Biochemist: An alanine in a helix of the ribosome maturation factor RimP from Erysipelothrix has almost no side chain, yet a nanobody design gathers tryptophan, threonine and valine around it. Both chains are numbered sequentially, without an antibody scheme.

The target, possibly a single domain, is: MEKYLEKIKPTAEALGLDIIDAELISNELLELSIARKDFKPVDLEICAKAGEAFGEALDYEIGLDVGSAGAERVILEEDYDNVVDQYVLIKFKNPIQGADYVEGTVISVDENEVVVSYRQKTALKKIAIERLNIKMLRLAVKV

The starting nanobody is: EVQLVESGGGVVQPGGSLRLSCVASRINFKMKLVAWYRQTPGNQRDWLATILRSGDTFYADSVKGRFTVSRDNAKNTVYLQMNSLRPEDTALYYCRDVVNGYWGQGTLVTVSS

The two are predicted to dock like this:
Amino acid sequence: MEKYLEKIKPTAEALGLDIIDAELISNELLELSIARKDFKPVDLEICAKAGEAFGEALDYEIGLDVGSAGAERVILEEDYDNVVDQYVLIKFKNPIQGADYVEGTVISVDENEVVVSYRQKTALKKIAIERLNIKMLRLAVKV
Amino acid sequence: EVQLVESGGGVVQPGGSLRLSCVASRINFKMKLVAWYRQTPGNQRDWLATILRSGDTFYADSVKGRFTVSRDNAKNTVYLQMNSLRPEDTALYYCRDVVNGYWGQGTLVTVSS
């Protein structure tokens, strides 16, 4: 496992990608989960191109299966600034106006709070959540 | 010993264009996937664009739409076409064969009136 990651990590960096997870199956297949460093979505075209690049980096010595790290990736506090304009779900430590969470689009992030725009029936509303009150922030799929 | 050699840097006015080239120092060395980076004094190298042997490309958002990477595998040469240049594009530009780990020495691009 480690020898393959040492070869493909520079390649991932040169594609603007992070390798989020890797698994070697039966010493025959390397399964990789990737994400963009800018936190924009990874589609099938990006996965296919990344697989081609990683295959080239390994001289195709092993099978590759490259997929997205997932549409519902949990975002660490150090990366909150990187998800402005992304659709997220935020769970609160302490309820805000009777709610334990919000699902919506991140409008802004500063040192103290994250502001989210969400839809309540037909109205667009905004809510500011103190960073200290965030229990968990993850990407979400807008339905 | 293989080194990459960049060329085509120079001084250009804002809004201008330059085309950089990247070649290997040895005729029998075939570059694999090649990436372009730039560096300003006191800062780390910033990734700009990458091209695979197949011709597939990746771009950093900061240069997407303004820069185009291309290659001619018969000439073993990679190009970076830079359009709509801005003063903040002033930097030392490097190419890298990412798989083999070889860097060039850099070519200086200065965008100023």
């Amino acid at each position: 496992m480690e020898k393959y990651l040492e070869k493909i990590k520079p390649t991932a960096e040169a594609l603007g990608l992070d390798i989020i997870d890797a698994e070697l199956i039966s010493n025959e297949l390397l399964e990789l989960s990737i994400a963009r460093k800018d936190f924009k979505p990874v589609d099938l075209e990006i996965c296919a191109k990344a697989g081609e690049a990683f295959g080239e980096a390994l001289d195709y010595e092993i099978g590759l299966d490259v997929g997205s790290a997932g549409a519902e990736r949990v975002i660490l506090e150090e990366d909150y600034d990187n998800v402005v304009d992304q659709y997220v779900l935020i769970k609160f430590k302490n309820p805000i106006q009777g709610a334990d969470y919000v699902e919506g689009t991140v409008i802004s992030v500063d040192e103290n709070e994250v502001v989210v725009s969400y839809r309540q029936k037909t109205a667009l509303k905004k809510i500011a959540i103190e960073r200290l009150n965030i229990k968990m922030l993850r990407l979400a799929v807008k339905v | 010993e293989v080194q990459l050699v960049e060329s085509g840097g120079g001084v250009v006015q804002p809004g201008g264009s330059l085309r950089l080239s990247c070649v290997a120092s040895r005729i029998n060395f075939k570059m694999k996937l090649v990436a372009w980076y730039r560096q300003t004094p006191g800062n780390q190298r910033d990734w700009l664009a990458t091209i695979l042997r197949s011709g597939d490309t990746f771009y950093a958002d900061s240069v997407k739409g303004r820069f185009t990477v291309s290659r001619d595998n018969a000439k073993n040469t990679v190009y970076l076409q830079m359009n709509s240049l801005r003063p903040e594009d002033t930097a030392l530009y490097y190419c890298r064969d990412v798989v083999n780990g070889y860097w060039g020495q850099g070519t200086l691009v200065t965008v100023s009136s």

Structural biologist: That is the target's Ala14, on a largely helical surface mixing nonpolar side chains with charged ones such as Glu52, Glu56 and Asp59. All structures and outcomes here come from computation, and none is measured. Each variant is compared with the reference, the best design so far.

Biochemist: Does Val98Leu cost us anything in binding?

Structural biologist: Yes, it is predicted to lose binding. Val98 in the binder's CDR3 rests against the target's Pro10 and Ala14, and with leucine the complex has no reliable pose. The longer side chain may not fit so close to the helix.

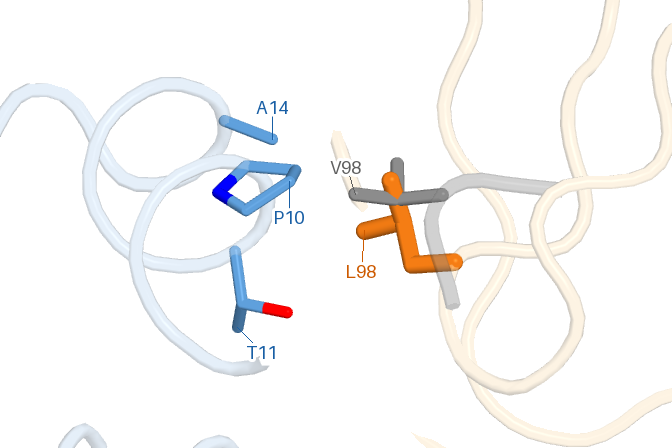
Val98Leu beside the target's Pro10, Thr11 and Ala14, with the old side chain gray, the new one orange and target residues blue. The close-ups each come from a single predicted structure, whose polar contacts are dashed; the description keeps to bonds found in a majority of the models.

Biochemist: Is Leu52Phe likely to gain or lose affinity?

Structural biologist: It is predicted to lose a great deal. The binder's Leu52, in CDR2, lies against the target's Glu52 and Ala53. Phenylalanine leaves the docking uncertain, perhaps because a rigid ring cannot settle where leucine does.

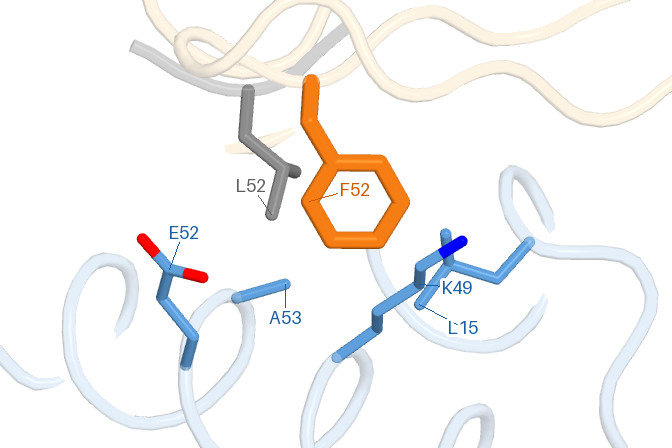
Leu52Phe with the target's Leu15, Lys49, Glu52 and Ala53.

Biochemist: Should Leu33Ile bind worse than the reference?

Structural biologist: No, it is expected to bind better, and becomes the reference. Leu33 in CDR1 makes a backbone hydrogen bond to the target's Glu56, whereas isoleucine packs against Ala53, Glu56 and Ala57. The binder's Ser54 also gains a backbone hydrogen bond to Glu56, so the benefit may come from how the surrounding loops settle.

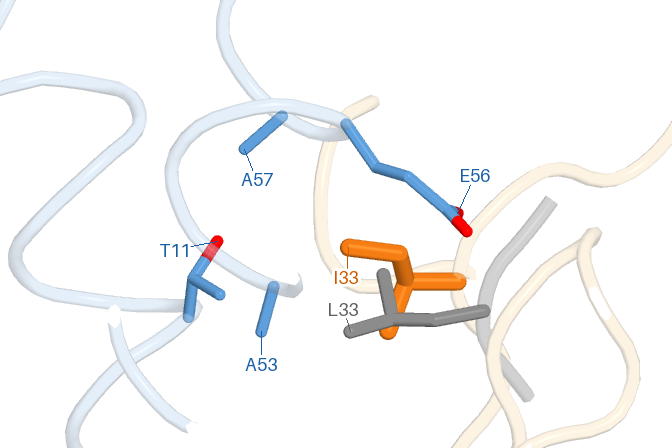
Leu33Ile with the target's Thr11, Ala53, Glu56 and Ala57.

Biochemist: Is Arg53Ser/Phe58Val an upgrade?

Structural biologist: Yes, a predicted upgrade, and both CDR2 mutations carry forward. Arg53 in the reference has a backbone hydrogen bond to the target's Glu56, and serine bonds to it through its hydroxyl. Valine keeps phenylalanine's contacts with the target's Leu15 and Lys49. The binder's Thr57 gains a backbone hydrogen bond to Lys49, while Ser54 loses its own to Glu56. Smaller side chains may let the loop approach more closely, but neither mutation can be credited alone.

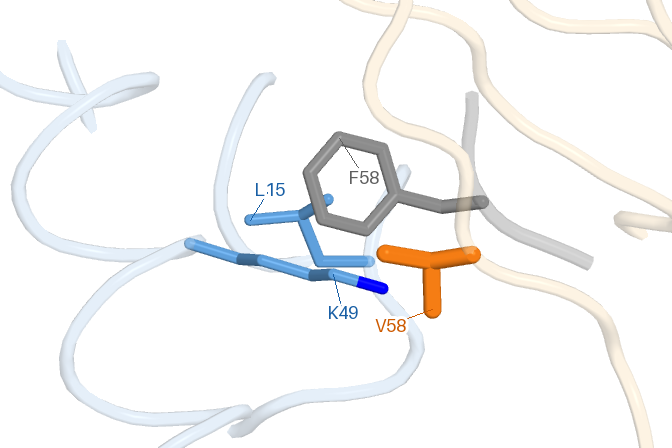
Phe58Val with the target's Leu15 and Lys49.

Biochemist: Does Lys32His/Leu52Tyr weaken or strengthen the association?

Structural biologist: It greatly weakens the modelled association. Lys32 in CDR1 forms a salt bridge with the target's Asp59, which a shorter, mostly neutral histidine would struggle to keep. Tyrosine again puts a ring where leucine meets the target's Glu52 and Ala53. No dependable pose emerges, and either mutation could be responsible.

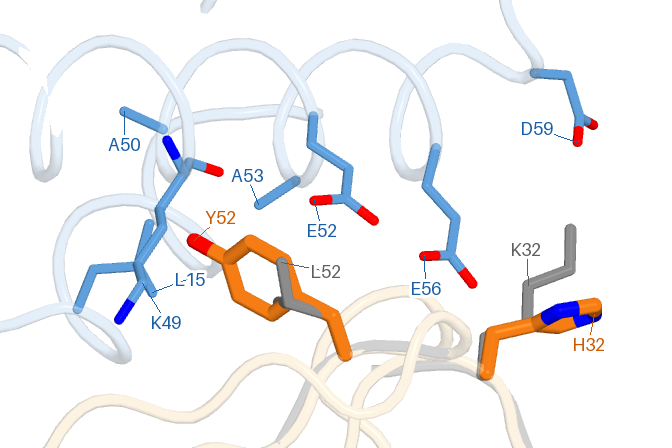
Leu52Tyr and Lys32His laid onto the earlier design's pose, near the target's Glu52, Ala53, Glu56 and Asp59.

Biochemist: How does Leu52Phe change binding in the present reference?

Structural biologist: It sharply erodes predicted binding here too. Leucine's fit against the target's Glu52 and Ala53 gives way to an uncertain pose, so shrinking the binder's residues 53 and 58 apparently makes no room for the ring.

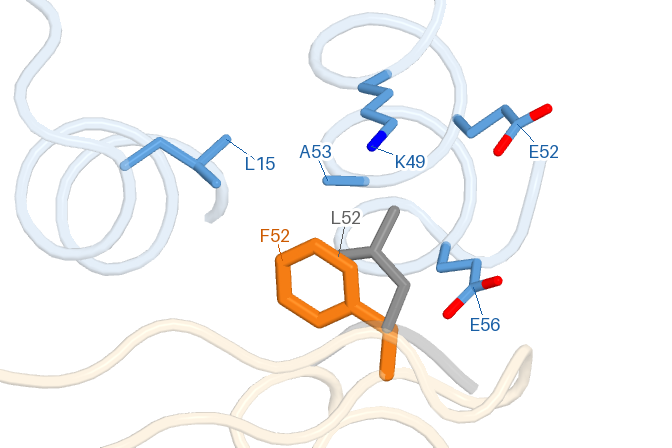
Leu52Phe with the target's Leu15, Lys49, Glu52, Ala53 and Glu56.

Biochemist: Does Thr57Lys/Val99Ala cost us any binding?

Structural biologist: Yes, the predicted loss is large. Lysine keeps the CDR2 backbone hydrogen bond to the target's Lys49, and alanine in CDR3 still touches the target's Ala57. Elsewhere, the binder's framework Asp61 loses a salt bridge with the target's Arg36. Added positive charge near Lys49 or thinner packing could matter, but the contacts hardly explain so large a drop.

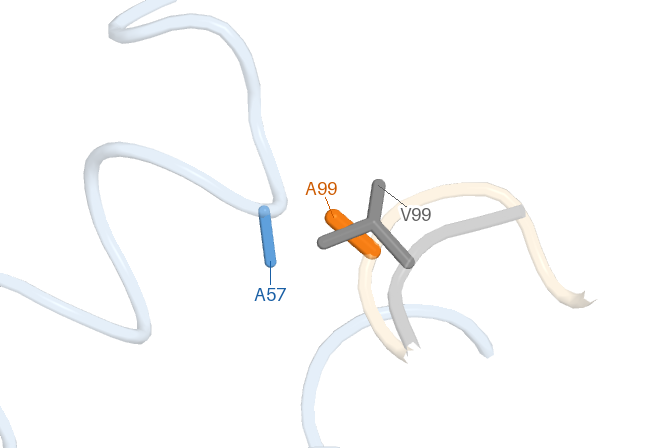
Val99Ala with the target's Ala57.

Biochemist: Would Leu52Gln gain or lose affinity?

Structural biologist: It is expected to lose heavily. The binder cannot be placed with confidence once glutamine replaces the leucine against the target's Glu52 and Ala53. Glutamine is flexible and has no ring, which suggests this spot needs nonpolar character as well as the proper shape.

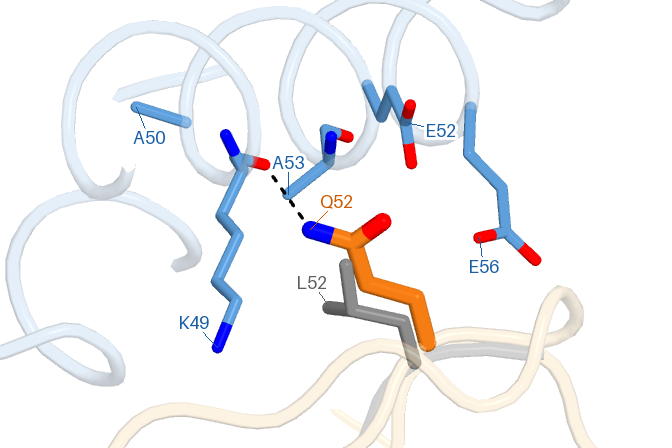
Leu52Gln with the target's Lys49, Ala50, Glu52, Ala53 and Glu56.

Biochemist: Should Ala35Pro/Arg96Tyr bind worse than the reference?

Structural biologist: Yes, worse by prediction. Ala35 in CDR1 only grazes the target's Ala14, while proline packs against it, and the binder's Lys32 gains contact with the target's Glu56. But Arg96 in CDR3 forms a salt bridge with the target's Glu13, and tyrosine finds no lasting partner. The binder's Tyr37 also loses its hydrogen bond and packing with Glu13, and Val98 leaves Ala14. Those losses plausibly outweigh the gains, though the two mutations cannot be separated.

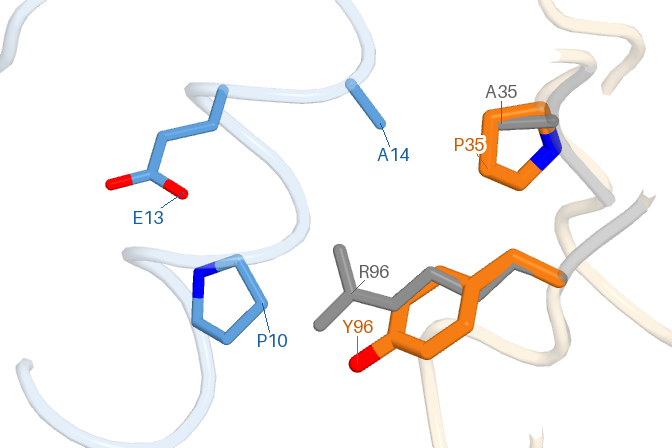
Ala35Pro and Arg96Tyr with the target's Pro10, Glu13 and Ala14.

Biochemist: Is Ser54Ile an upgrade?

Structural biologist: No, a predicted downgrade. Ser54 in CDR2 hydrogen-bonds to the target's Glu52, while isoleucine merely leans on it. The carboxylate probably gains more from a hydroxyl partner than from nonpolar cover.

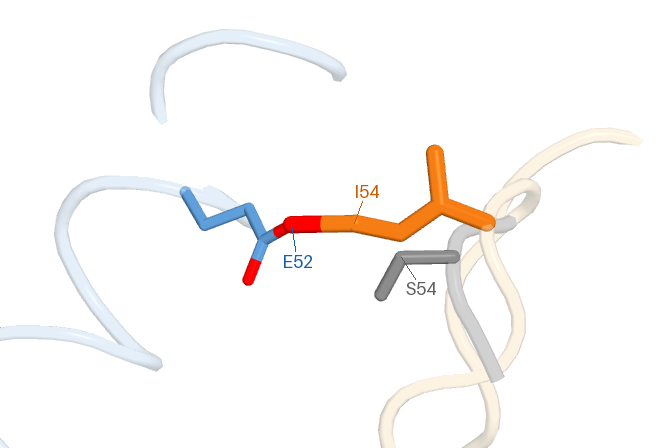
Ser54Ile with the target's Glu52.

Biochemist: Does Asp56His/Val98Asn strengthen or weaken the association?

Structural biologist: The computed association is far weaker. The binder's Asp56, in CDR2, sits near the like-charged Glu52 of the target, and Val98 now covers the target's Pro10, Thr11 and Ala14. Histidine removes the negative charge but adds bulk, while asparagine brings an amide to a mostly nonpolar patch. Without a trustworthy pose, I cannot divide the blame.

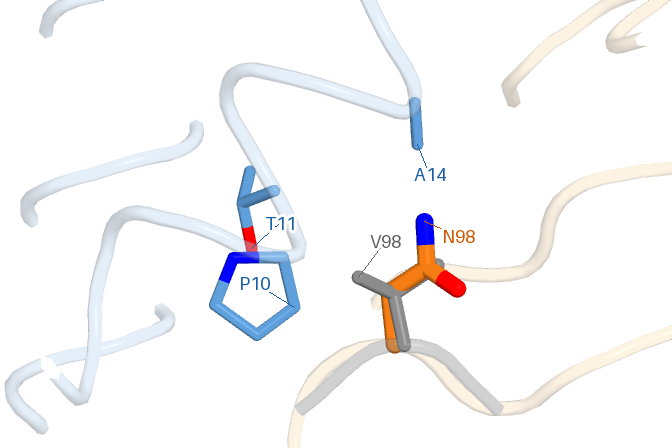
Val98Asn with the target's Pro10, Thr11 and Ala14.

Biochemist: How does Asp56Asn change binding?

Structural biologist: It boosts predicted binding and joins the reference. The binder's aspartate holds a negative charge close to the target's Glu52, whereas asparagine hydrogen-bonds to that glutamate. The likely reason is that a repulsion becomes an attraction with almost no change in size.

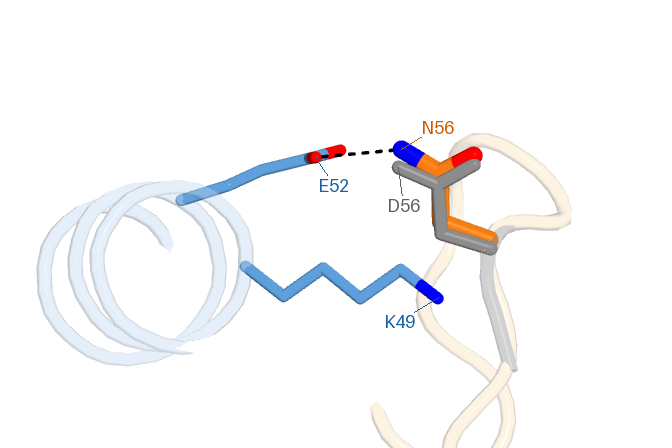
Asp56Asn with the target's Lys49 and Glu52.

Biochemist: Does Leu52Asn cost us anything?

Structural biologist: Yes, a great deal of predicted binding. Asparagine roughly resembles leucine in outline, yet the packing on the target's Glu52 and Ala53 gives way to unresolved docking. As with glutamine, an amide seems poorly suited to covering an alanine methyl group.

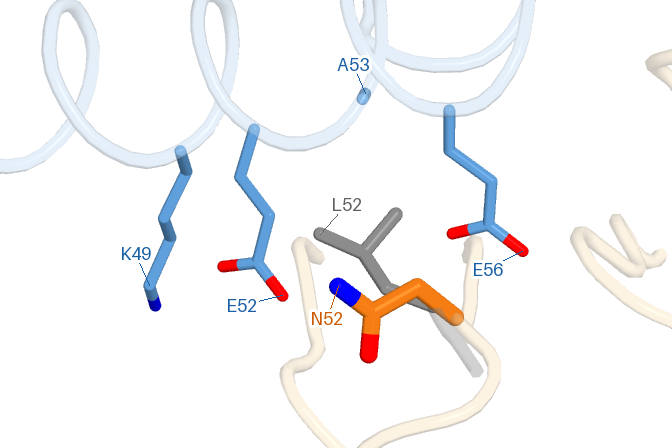
Leu52Asn laid onto the earlier design's pose, with the target's Lys49, Glu52, Ala53 and Glu56.

Biochemist: Is Thr50Met likely to gain or lose affinity?

Structural biologist: It is predicted to lose substantially. Thr50 in CDR2 hydrogen-bonds to the backbone of the target's Ala14 and nestles against Leu15. Methionine lacks the hydroxyl and is longer, either of which could explain why no convincing pose is found.

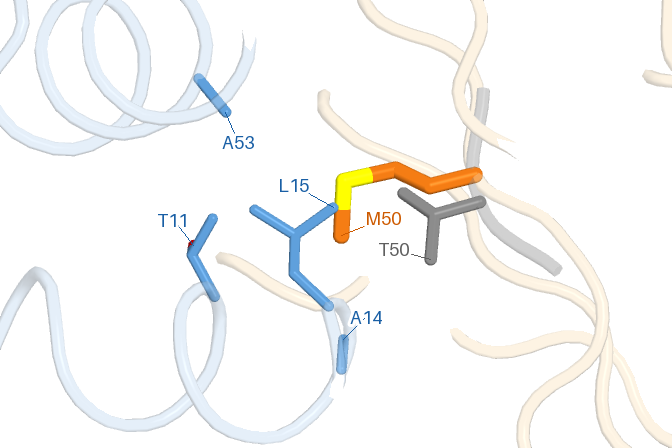
Thr50Met with the target's Thr11, Ala14, Leu15 and Ala53.

Biochemist: Should Thr50Val bind worse than the reference?

Structural biologist: Yes, it is expected to bind far worse. Valine matches threonine's shape and still touches the target's Leu15, but cannot hydrogen-bond to Ala14. The binder's Tyr37 and Arg96 also lose hold of the target's Glu13. With size essentially unchanged, I infer that the hydroxyl helps position the binder along this helix.

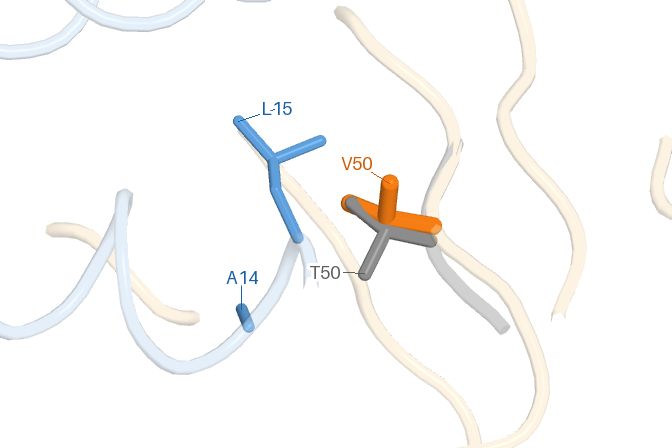
Thr50Val with the target's Ala14 and Leu15.

Biochemist: Is Lys32Asn/Val98Gln an upgrade?

Structural biologist: No, a steep downgrade in the prediction. Asparagine cannot form lysine's salt bridge with the target's Asp59, and glutamine is longer and more polar than the valine covering the target's Pro10, Thr11 and Ala14. The binding arrangement becomes uncertain, and either mutation might account for that.

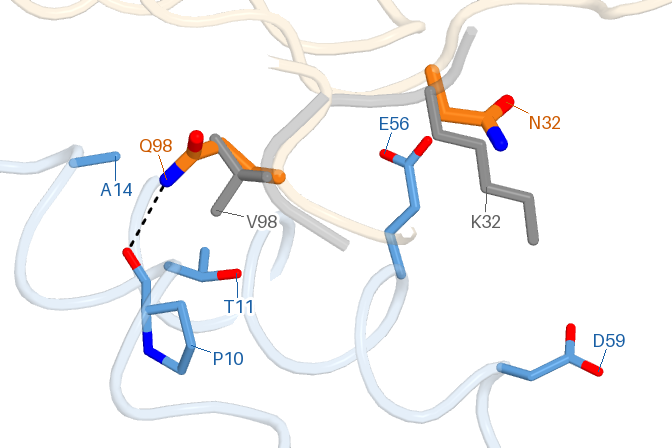
Val98Gln and Lys32Asn with the target's Pro10, Thr11, Ala14, Glu56 and Asp59.

Biochemist: Does Ile33Leu weaken or strengthen the association?

Structural biologist: Neither; predicted binding is about the same, and isoleucine stays. Both side chains now pack on the target's Ala53 and Glu56, although with leucine the binder's Val98 loses touch with the target's Pro10. Isoleucine's earlier advantage therefore seems to depend on context, and CDR2 has changed since then.

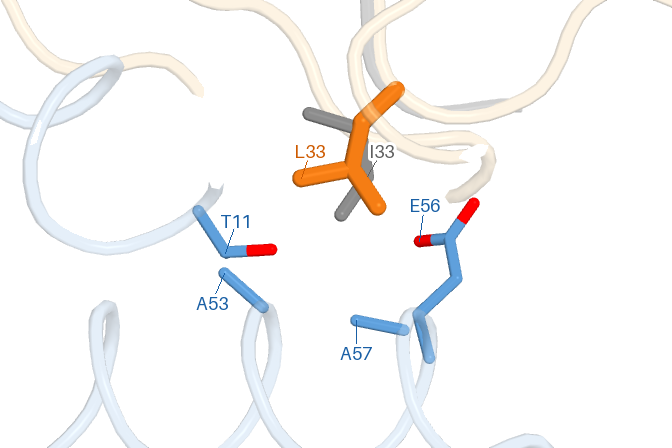
Ile33Leu with the target's Thr11, Ala53, Glu56 and Ala57.

Biochemist: How does Leu52His change binding?

Structural biologist: It severely erodes modelled binding. Histidine puts a polar ring where leucine meets the target's Glu52 and Ala53, and no pose is well supported. That fits a site sensitive to both shape and polarity.

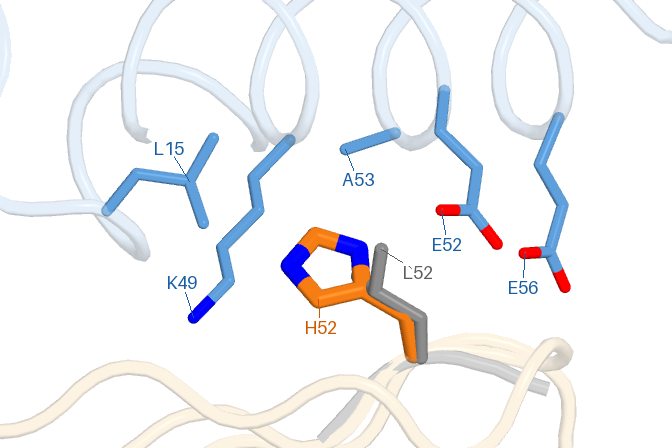
Leu52His laid onto the earlier design's pose, with the target's Leu15, Lys49, Glu52, Ala53 and Glu56.

Biochemist: Which design comes out best overall?

Structural biologist: The one carrying Leu33Ile/Arg53Ser/Asp56Asn/Phe58Val. It is predicted to bind far better than the starting nanobody, though its modelled interface is only moderately certain.

Its sequence is: EVQLVESGGGVVQPGGSLRLSCVASRINFKMKIVAWYRQTPGNQRDWLATILSSGNTVYADSVKGRFTVSRDNAKNTVYLQMNSLRPEDTALYYCRDVVNGYWGQGTLVTVSS

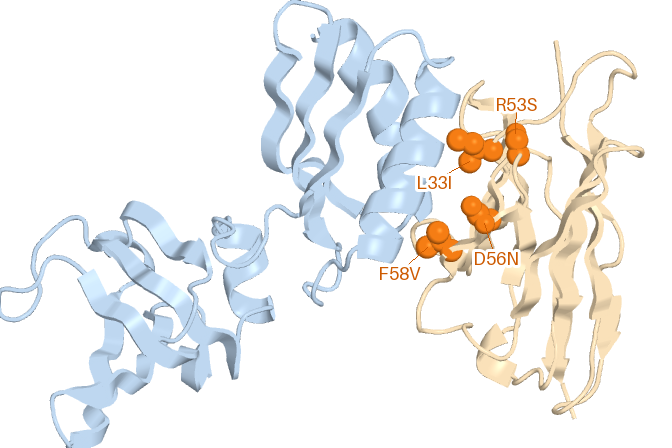
The whole final complex, with the target pale blue, the binder pale orange and side chains that differ from the start as orange spheres.

Biochemist: So what does this target want from a binder?

Structural biologist: The predictions favor compact nonpolar side chains against its helices. The binder's Leu52 over the target's Ala53 tolerates none of the rings or amides tried. Valine suits binder position 98, by the target's Pro10, Thr11 and Ala14, and either isoleucine or leucine serves at 33 in the final setting. The binder's Val58 and Val99 cover the target's Leu15 and Ala57, respectively.

They also favor well-placed polar partners. The binder's Thr50 and framework Trp47 hydrogen-bond to the backbone of the target's Ala14, and Thr50 appears to need its hydroxyl. Small neutral donors, Ser54 and Asn56, suit the target's Glu52, while Ser53 meets its Glu56. The binder's Arg96 and Tyr37 hold the target's Glu13, Lys32 pairs with its Asp59, and Asp61 with its Arg36 and Lys40, although no variant tests these residues individually.

What the predictions disfavor is extra bulk or polarity at the snug nonpolar contacts, negative charge beside the target's Glu52, and trading a hydroxyl's hydrogen bond for nonpolar contact alone.